Redesigning a minibinder against a thioesterase domain-containing protein

Target, a thioesterase domain-containing protein from Rhodospirillales: MAHPTDWTLEHVRRHIEEGLPLVPLFNLEVVEASPERGLLRLNEGAPVRRPGGSVAGPVQFALADVATYALILAVKRDPAAVTVDMAINFLRPAMTLPLLAEATTLRAGRRLFTADVRISEEASGKLVAQATTTYALSDWAGQ

Starting binder, 67 residues long: DDDDDDDDARREAYKEYNRHLIKMLAELARQIERLKRQGDPAYRMLQRLYDLLLAEYRANQEIIDAQ

Predicted starting complex, target first:
Amino acid sequence: MAHPTDWTLEHVRRHIEEGLPLVPLFNLEVVEASPERGLLRLNEGAPVRRPGGSVAGPVQFALADVATYALILAVKRDPAAVTVDMAINFLRPAMTLPLLAEATTLRAGRRLFTADVRISEEASGKLVAQATTTYALSDWAGQ
Amino acid sequence: DDDDDDDDARREAYKEYNRHLIKMLAELARQIERLKRQGDPAYRMLQRLYDLLLAEYRANQEIIDAQ
Repeated sequence: MAHPTDWTLEHVRRHIEEGLPLVPLFNLEVVEASPERGLLRLNEGAPVRRPGGSVAGPVQFALADVATYALILAVKRDPAAVTVDMAINFLRPAMTLPLLAEATTLRAGRRLFTADVRISEEASGKLVAQATTTYALSDWAGQ
Repeated sequence: DDDDDDDDARREAYKEYNRHLIKMLAELARQIERLKRQGDPAYRMLQRLYDLLLAEYRANQEIIDAQ
């Protein structure tokens, strides 16, 4: 039987929207938050473009970070998890919006959660960035 | 001739972008302080973004100032 994914996604969306100022700042949208992936969309509307028209790298960094956080909420339900590291590779200029950031689990340990994030242009499907993110889970600090 | 006009247009584009960045940095600073006061560790995500945007602002300012 299908689990109440809509309630889980709605809970994650509300938590992120109410707790993370980045959402209104960059017009972010939580598209999916499930054990399979965290999927965020960076929509039009915020002034995120640098001279030359590409989406600024720091904005893509933030997008990847929130996508991973959405995945962690779905997998671990740990709202106190915090980013410890991120390595991002900018593969192509991100010239169109929306952008999609898809976070998938590389390792879900007791202490650390590591994800792969792929950022693509929604319309073309072109991969513009890849990030590897690591979060510290709050439960291991209590154990 | 044409190089001078291109340089002026490029410099003005970076100035405009830095005006957006400074507004963004100001908002992030406010939110970082609010989250710190609340004891909410989400401020760390905002702080790292703030640092990256500030580095970009400073790099752009060097381009603007290279006259």

The site on the target is largely hydrophobic. Its helices supply P21, L22, L25, F26, P58, F61 and A62, along with the more polar D65 and Y69, while loops contribute L20, P47–P51 and P79–A81. The binder meets this surface with two helices. All complexes described here are models, and the outcomes are predicted from them rather than measured.

Each variant makes swaps in the template, the best design so far. Residues belong to the binder unless labelled as the target's.

1. E27V/L46H is predicted to strengthen binding. On helix 1, E27 has no lasting partner, whereas valine reaches target L25. On helix 2, histidine keeps the leucine's contacts with target P21 and L22, adds target L20, and hydrogen-bonds to the backbone of target L22. Either the added nonpolar contact or the polar anchor could account for the gain. This variant becomes the template.

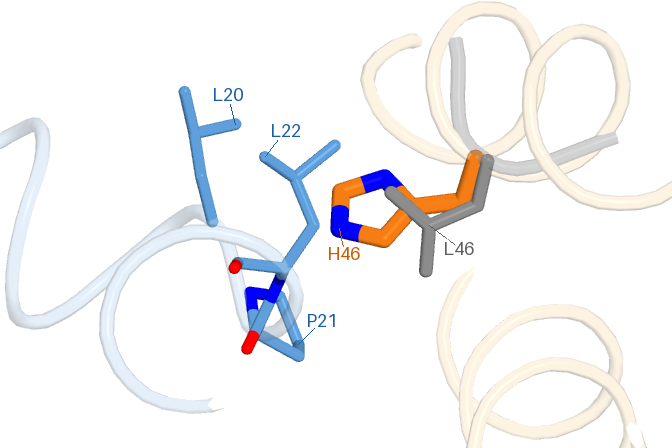
The L46H swap beside target L20, P21 and L22, with the old side chain gray, the new one orange and target residues blue. Only one of the repeated predictions is pictured each time, with dashes for its possible hydrogen bonds; some don't hold up in repeat predictions, and the text doesn't count them.

2. With H46L/R48A, the modelled interaction gets weaker. Restoring leucine gives up target L20 and the backbone hydrogen bond. Further along helix 2, R48 only grazes target D65 and T83–D85, and the alanine replacing it rests on target F61. The missing hydrogen bond is a plausible cause, although the two swaps cannot be separated. The template is unchanged.

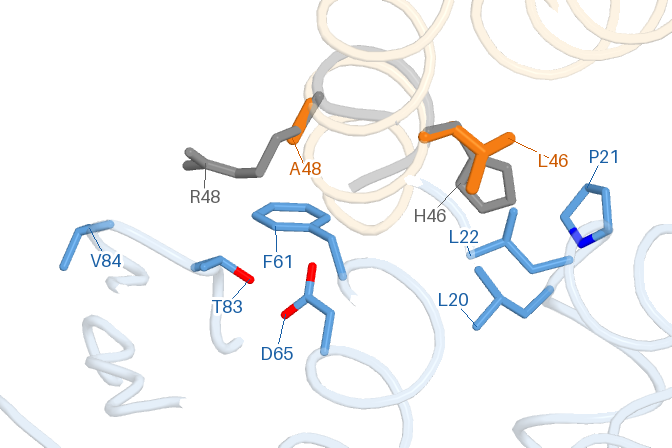
H46L and R48A, shown with target L20, P21, L22, F61 and D65.

3. R44L/H46F is predicted to be deleterious. Phenylalanine covers target L20, P21 and L22 as histidine does, but cannot form its hydrogen bond, suggesting that a ring alone is insufficient. On the same helix, L44 loses the arginine's contact with target V82, P41 leaves target A80, and M45 leaves target L22 and V66. Neither swap is kept.

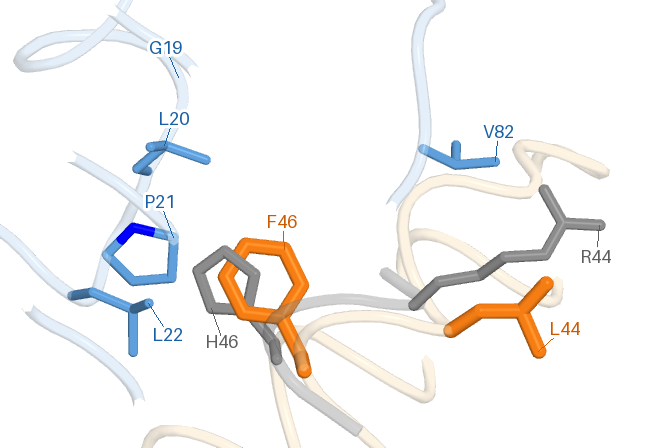
H46F and R44L, with target G19–L22 and V82.

4. For A42R/L49V, the modelled interaction gets stronger. A42 scarcely reaches the target, but the long arginine lies against target H15, G19, L20 and Y69 and hydrogen-bonds to the side chain and backbone of that histidine. V49, also on helix 2, gives up target P58 while staying among target L22, F26 and A62. On helix 1, M24 gains target L25 and L28 gains target L22, perhaps because the smaller valine lets that helix settle closer. Both swaps enter the template.

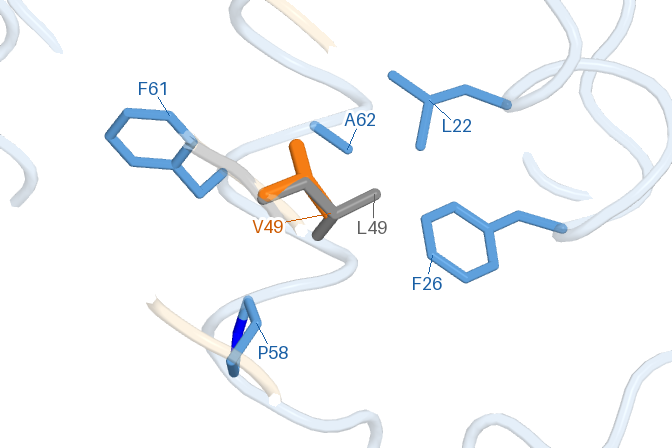
L49V among target L22, F26, P58, F61 and A62.

5. Y17W/R42Q is predicted to be beneficial. On helix 1, the broader tryptophan ring keeps target R49, R50 and P51 and extends to target V48 and A56. Glutamine lets go of target H15 and G19, retains target L20 and Y69, and hydrogen-bonds to the backbone of target P79 and A81. An amide is well suited to pairing with the exposed peptide groups of a loop. The pair is carried forward as the new template.

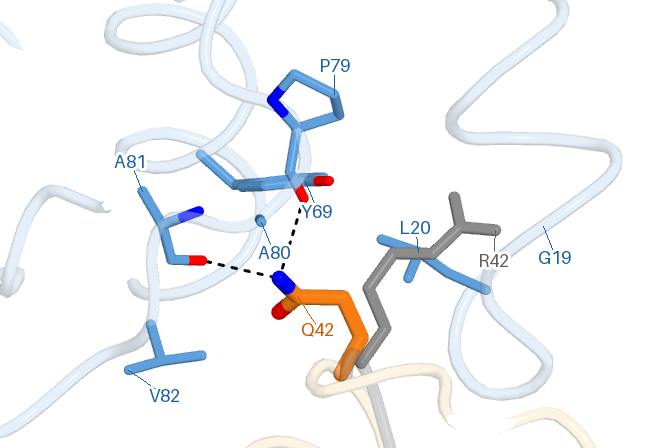
R42Q near target L20, Y69 and P79–V82.

6. M45Q/L52I is predicted to weaken binding sharply. M45, on helix 2, spans target L20, L22, D65 and Y69, and glutamine exchanges this packing for a hydrogen bond to target D65. That is probably a poor trade in such nonpolar surroundings. I52 keeps target P58 and F61, but R48 loses the latter, so the branched isoleucine may share the cost. The template stands.

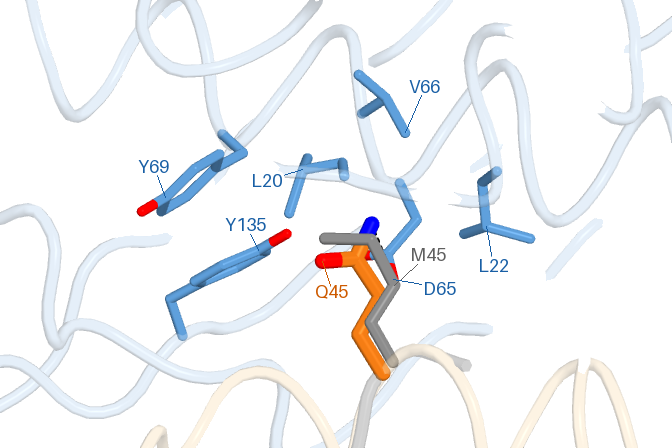
M45Q with target L20, L22, D65, V66 and Y69.

7. Q31S/Q42E makes the modelled interaction weaker. Serine on helix 1 still touches target P21. Glutamate stays against target L20 and Y69 and hydrogen-bonds to the tyrosine, but the bonds to the target's loop backbone disappear, as does the contact of R44 with target V82. Unlike an amide, a carboxylate cannot donate hydrogen bonds, which may explain the result. The variant is set aside.

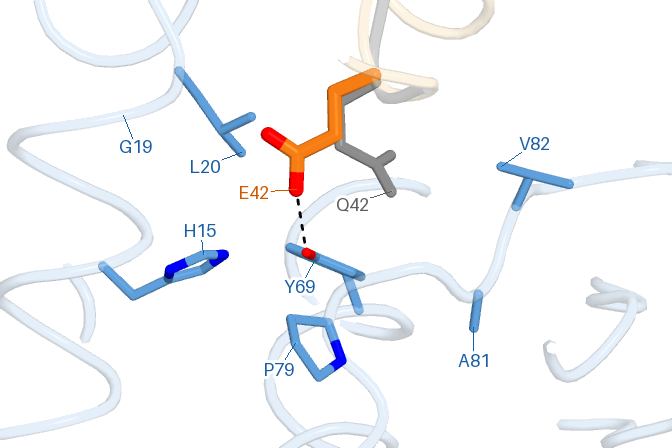
Q42E alongside target L20, Y69, P79 and A81.

8. R34K/Q42Y is predicted to be strongly deleterious. R34, on helix 1, only brushes target P21, so little visible contact is lost when lysine finds no partner. Tyrosine keeps target L20 and Y69 without bonding to the backbone of target P79 or A81. L35 also parts from target P21, and R44 from target V82, as though the bulky ring unsettles its neighbours. Both swaps are dropped.

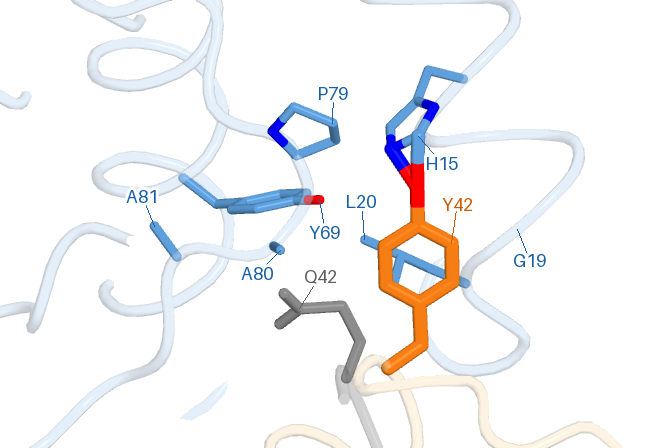
Q42Y next to target L20, Y69 and P79–A81.

9. The helix 1 pair L28I/Q31R is predicted to weaken binding. Both residues gain locally: isoleucine adds target L22 to target L25, and arginine keeps target P21 while hydrogen-bonding to the backbone of target G19. However, L35 loses target P21 and H46 loses its bond to target L22. These indirect losses appear to outweigh the additions, and the template is retained.

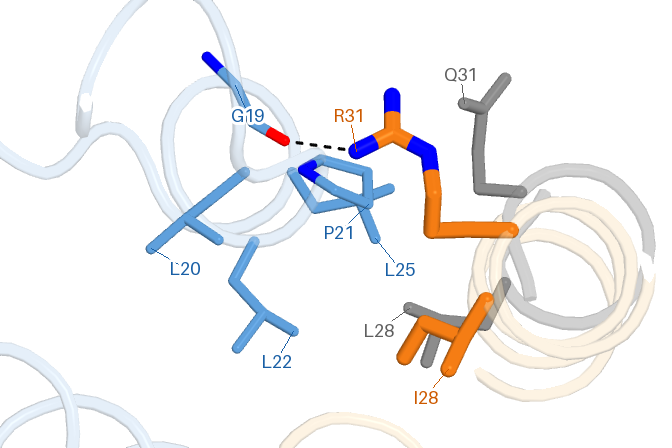
L28I and Q31R, with target G19–L22 and L25.

10. With L35Y/L52I, the modelled interaction gets much weaker. Tyrosine preserves the leucine's contact with target P21 and bonds to the backbone of target G19, while I52 stays on target P58 and F61. Again, a new bond to target G19 coincides with loss of the H46 hydrogen bond, hinting that the two compete. L52I also appears in variant 6, so it may contribute despite its unchanged partners. Neither swap is adopted.

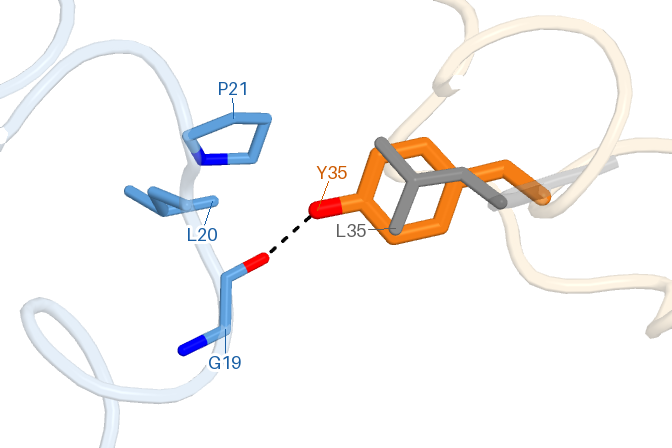
L35Y beside target G19, L20 and P21.

11. The double reversion H46L/V49L is predicted to be deleterious. L46 lacks target L20 and the backbone hydrogen bond, and L49 reaches target P58 in place of target L22. Helix 1 loosens too, with V27 leaving target L25 and L35 leaving target P21. This supports keeping H46 and V49 in the template, without showing how much each contributes.

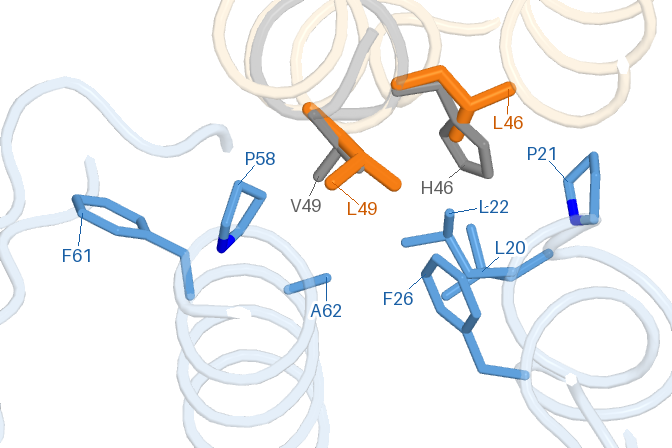
V49L and H46L, with target L20–L22, F26, P58 and A62.

12. M45L/L52Q gives a weaker modelled interaction. Leucine holds target L22 and D65 and adds target V66, but misses target L20 and Y69, which the longer, flexible methionine reaches. Q52 remains on target P58 and F61, although it presents a polar amide to nonpolar rings. Either change could be costly, and the template stays as it is.

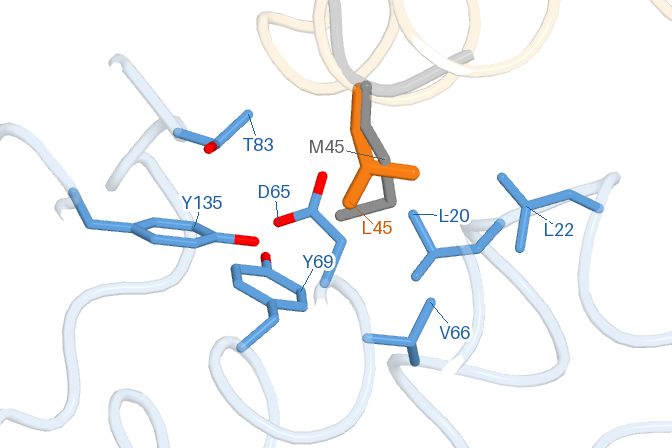
M45L among target L20, L22, D65, V66 and Y69.

13. L35E/H46K is predicted to weaken binding greatly. Glutamate leaves target P21 and merely skims target G19. Lysine has only glancing contact with target L20–L22 and lacks the histidine's hydrogen bond. Nearby, P41, Q42 and R44 lose target A80, L20 and V82, respectively. Charged groups at these positions probably prefer water to this nonpolar patch. The variant is discarded.

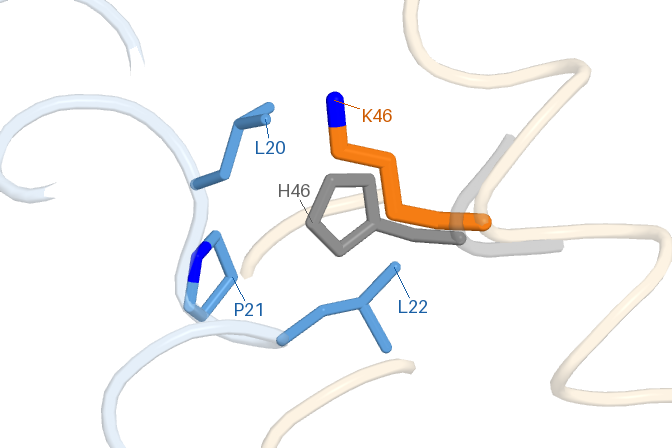
H46K with target L20, P21 and L22.

14. D5A/K23A is predicted to be neutral. Neither helix 1 position makes a persistent contact with the target, before or after the swap, so these charges seem to matter little to the interface. The template keeps D5 and K23.

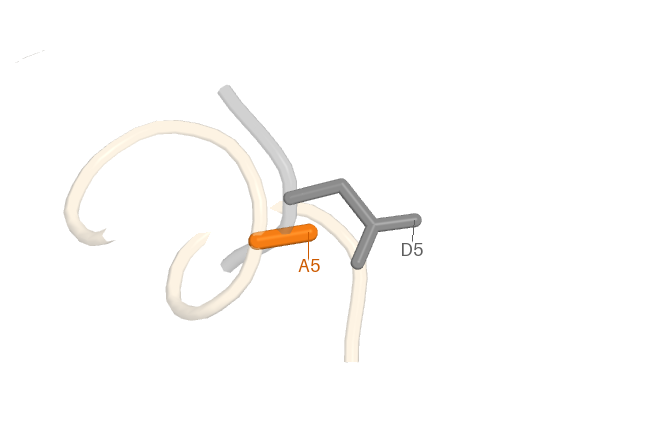
D5A, with no target residue near enough to draw.

15. W17Y/R48I leaves the modelled interaction about the same. Tyrosine gives up target V48 and A56 but keeps target R49–P51, and isoleucine leans on target F61 as arginine does. Unless the swaps offset each other, the extra reach of tryptophan adds little, which would point to R42Q as the more useful change in variant 5. The template keeps W17 and R48.

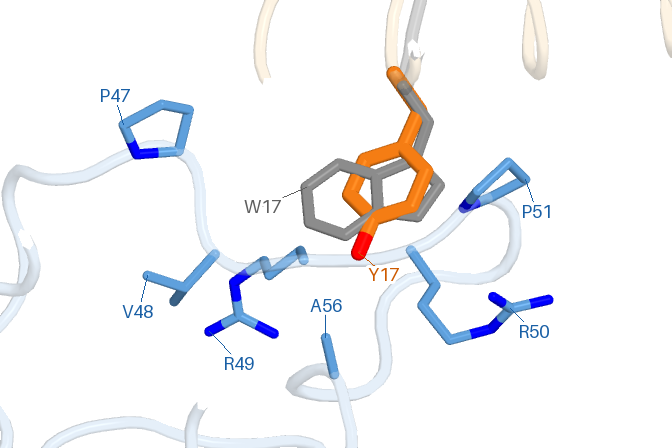
W17Y against target P47–P51 and A56.

16. Q42K/L52F is predicted to weaken binding. Phenylalanine extends beyond target P58 and F61 to target G57 and F90. Lysine lies along target G19, L20 and Y69 but lacks the glutamine's backbone bonds, and L35, P41 and R44 lose target P21, A80 and V82, respectively. Wider coverage at position 52 apparently does not compensate, so neither swap is kept.

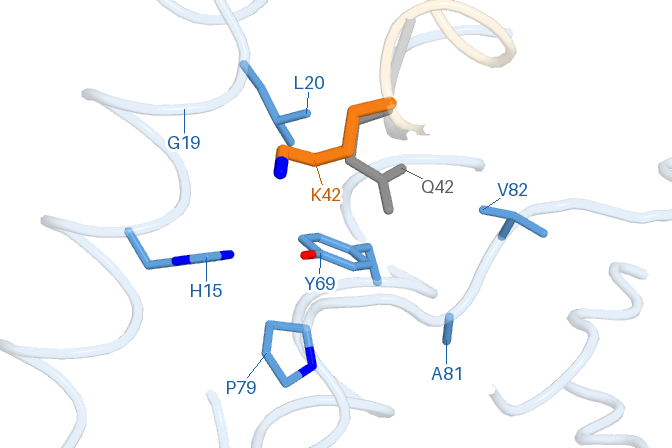
Q42K near target G19, L20, Y69, P79 and A81.

17. For R34H/M45F, the modelled interaction gets far weaker. H34 loses only the arginine's marginal contact with target P21. Like leucine before it, F45 touches target L22, D65 and V66 while missing target L20 and Y69. L35, P41 and Q42 also lose target P21, A80 and L20, respectively, suggesting that a rigid ring fits poorly where methionine can bend. The template is unchanged.

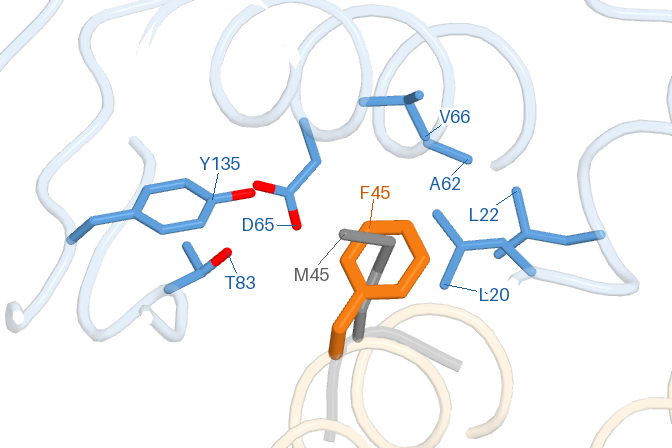
M45F with target L20, L22, A62, D65 and V66.

The best design overall is variant 5, which differs from the start by Y17W/E27V/A42Q/L46H/L49V. It is predicted to bind far more strongly than the starting binder, and its interface is modelled with confidence.

Final sequence: DDDDDDDDARREAYKEWNRHLIKMLAVLARQIERLKRQGDPQYRMHQRVYDLLLAEYRANQEIIDAQ

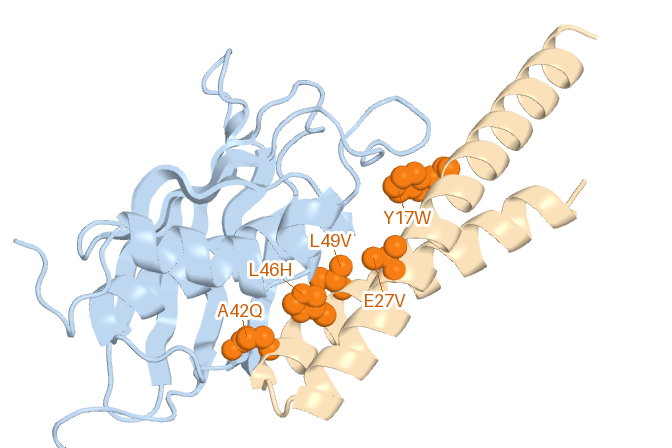
The final complex, with the target pale blue, the binder pale orange and the side chains that differ from the start as orange spheres.

The predictions favor a binder whose helix 2 combines close nonpolar packing with hydrogen bonds to the target's backbone. Because swaps come in pairs, the role of each position remains an inference. The best-supported choices are histidine at 46, bonding to target L22; glutamine at 42, bonding to target P79 and A81; and flexible methionine at 45, reaching target L20 and Y69. A compact valine at 49 and leucine at 52 cover the adjoining hydrophobic surface, and E56 forms a salt bridge with target R50. On helix 1, the favored design sets nonpolar M24, V27, L28 and L35 over the patch formed by target P21, L25 and F26, with tryptophan or tyrosine at 17 beside target R49–P51.

The models disfavor charges at 35 and 46 together, purely hydrocarbon side chains at 46, and polar, branched or aromatic replacements for M45. Glutamate, lysine or tyrosine in place of Q42, and isoleucine at 52, likewise appear only in variants with weaker predicted binding. Above all, the predictions argue against adding contacts at the expense of the backbone hydrogen bonds made by Q42 and H46.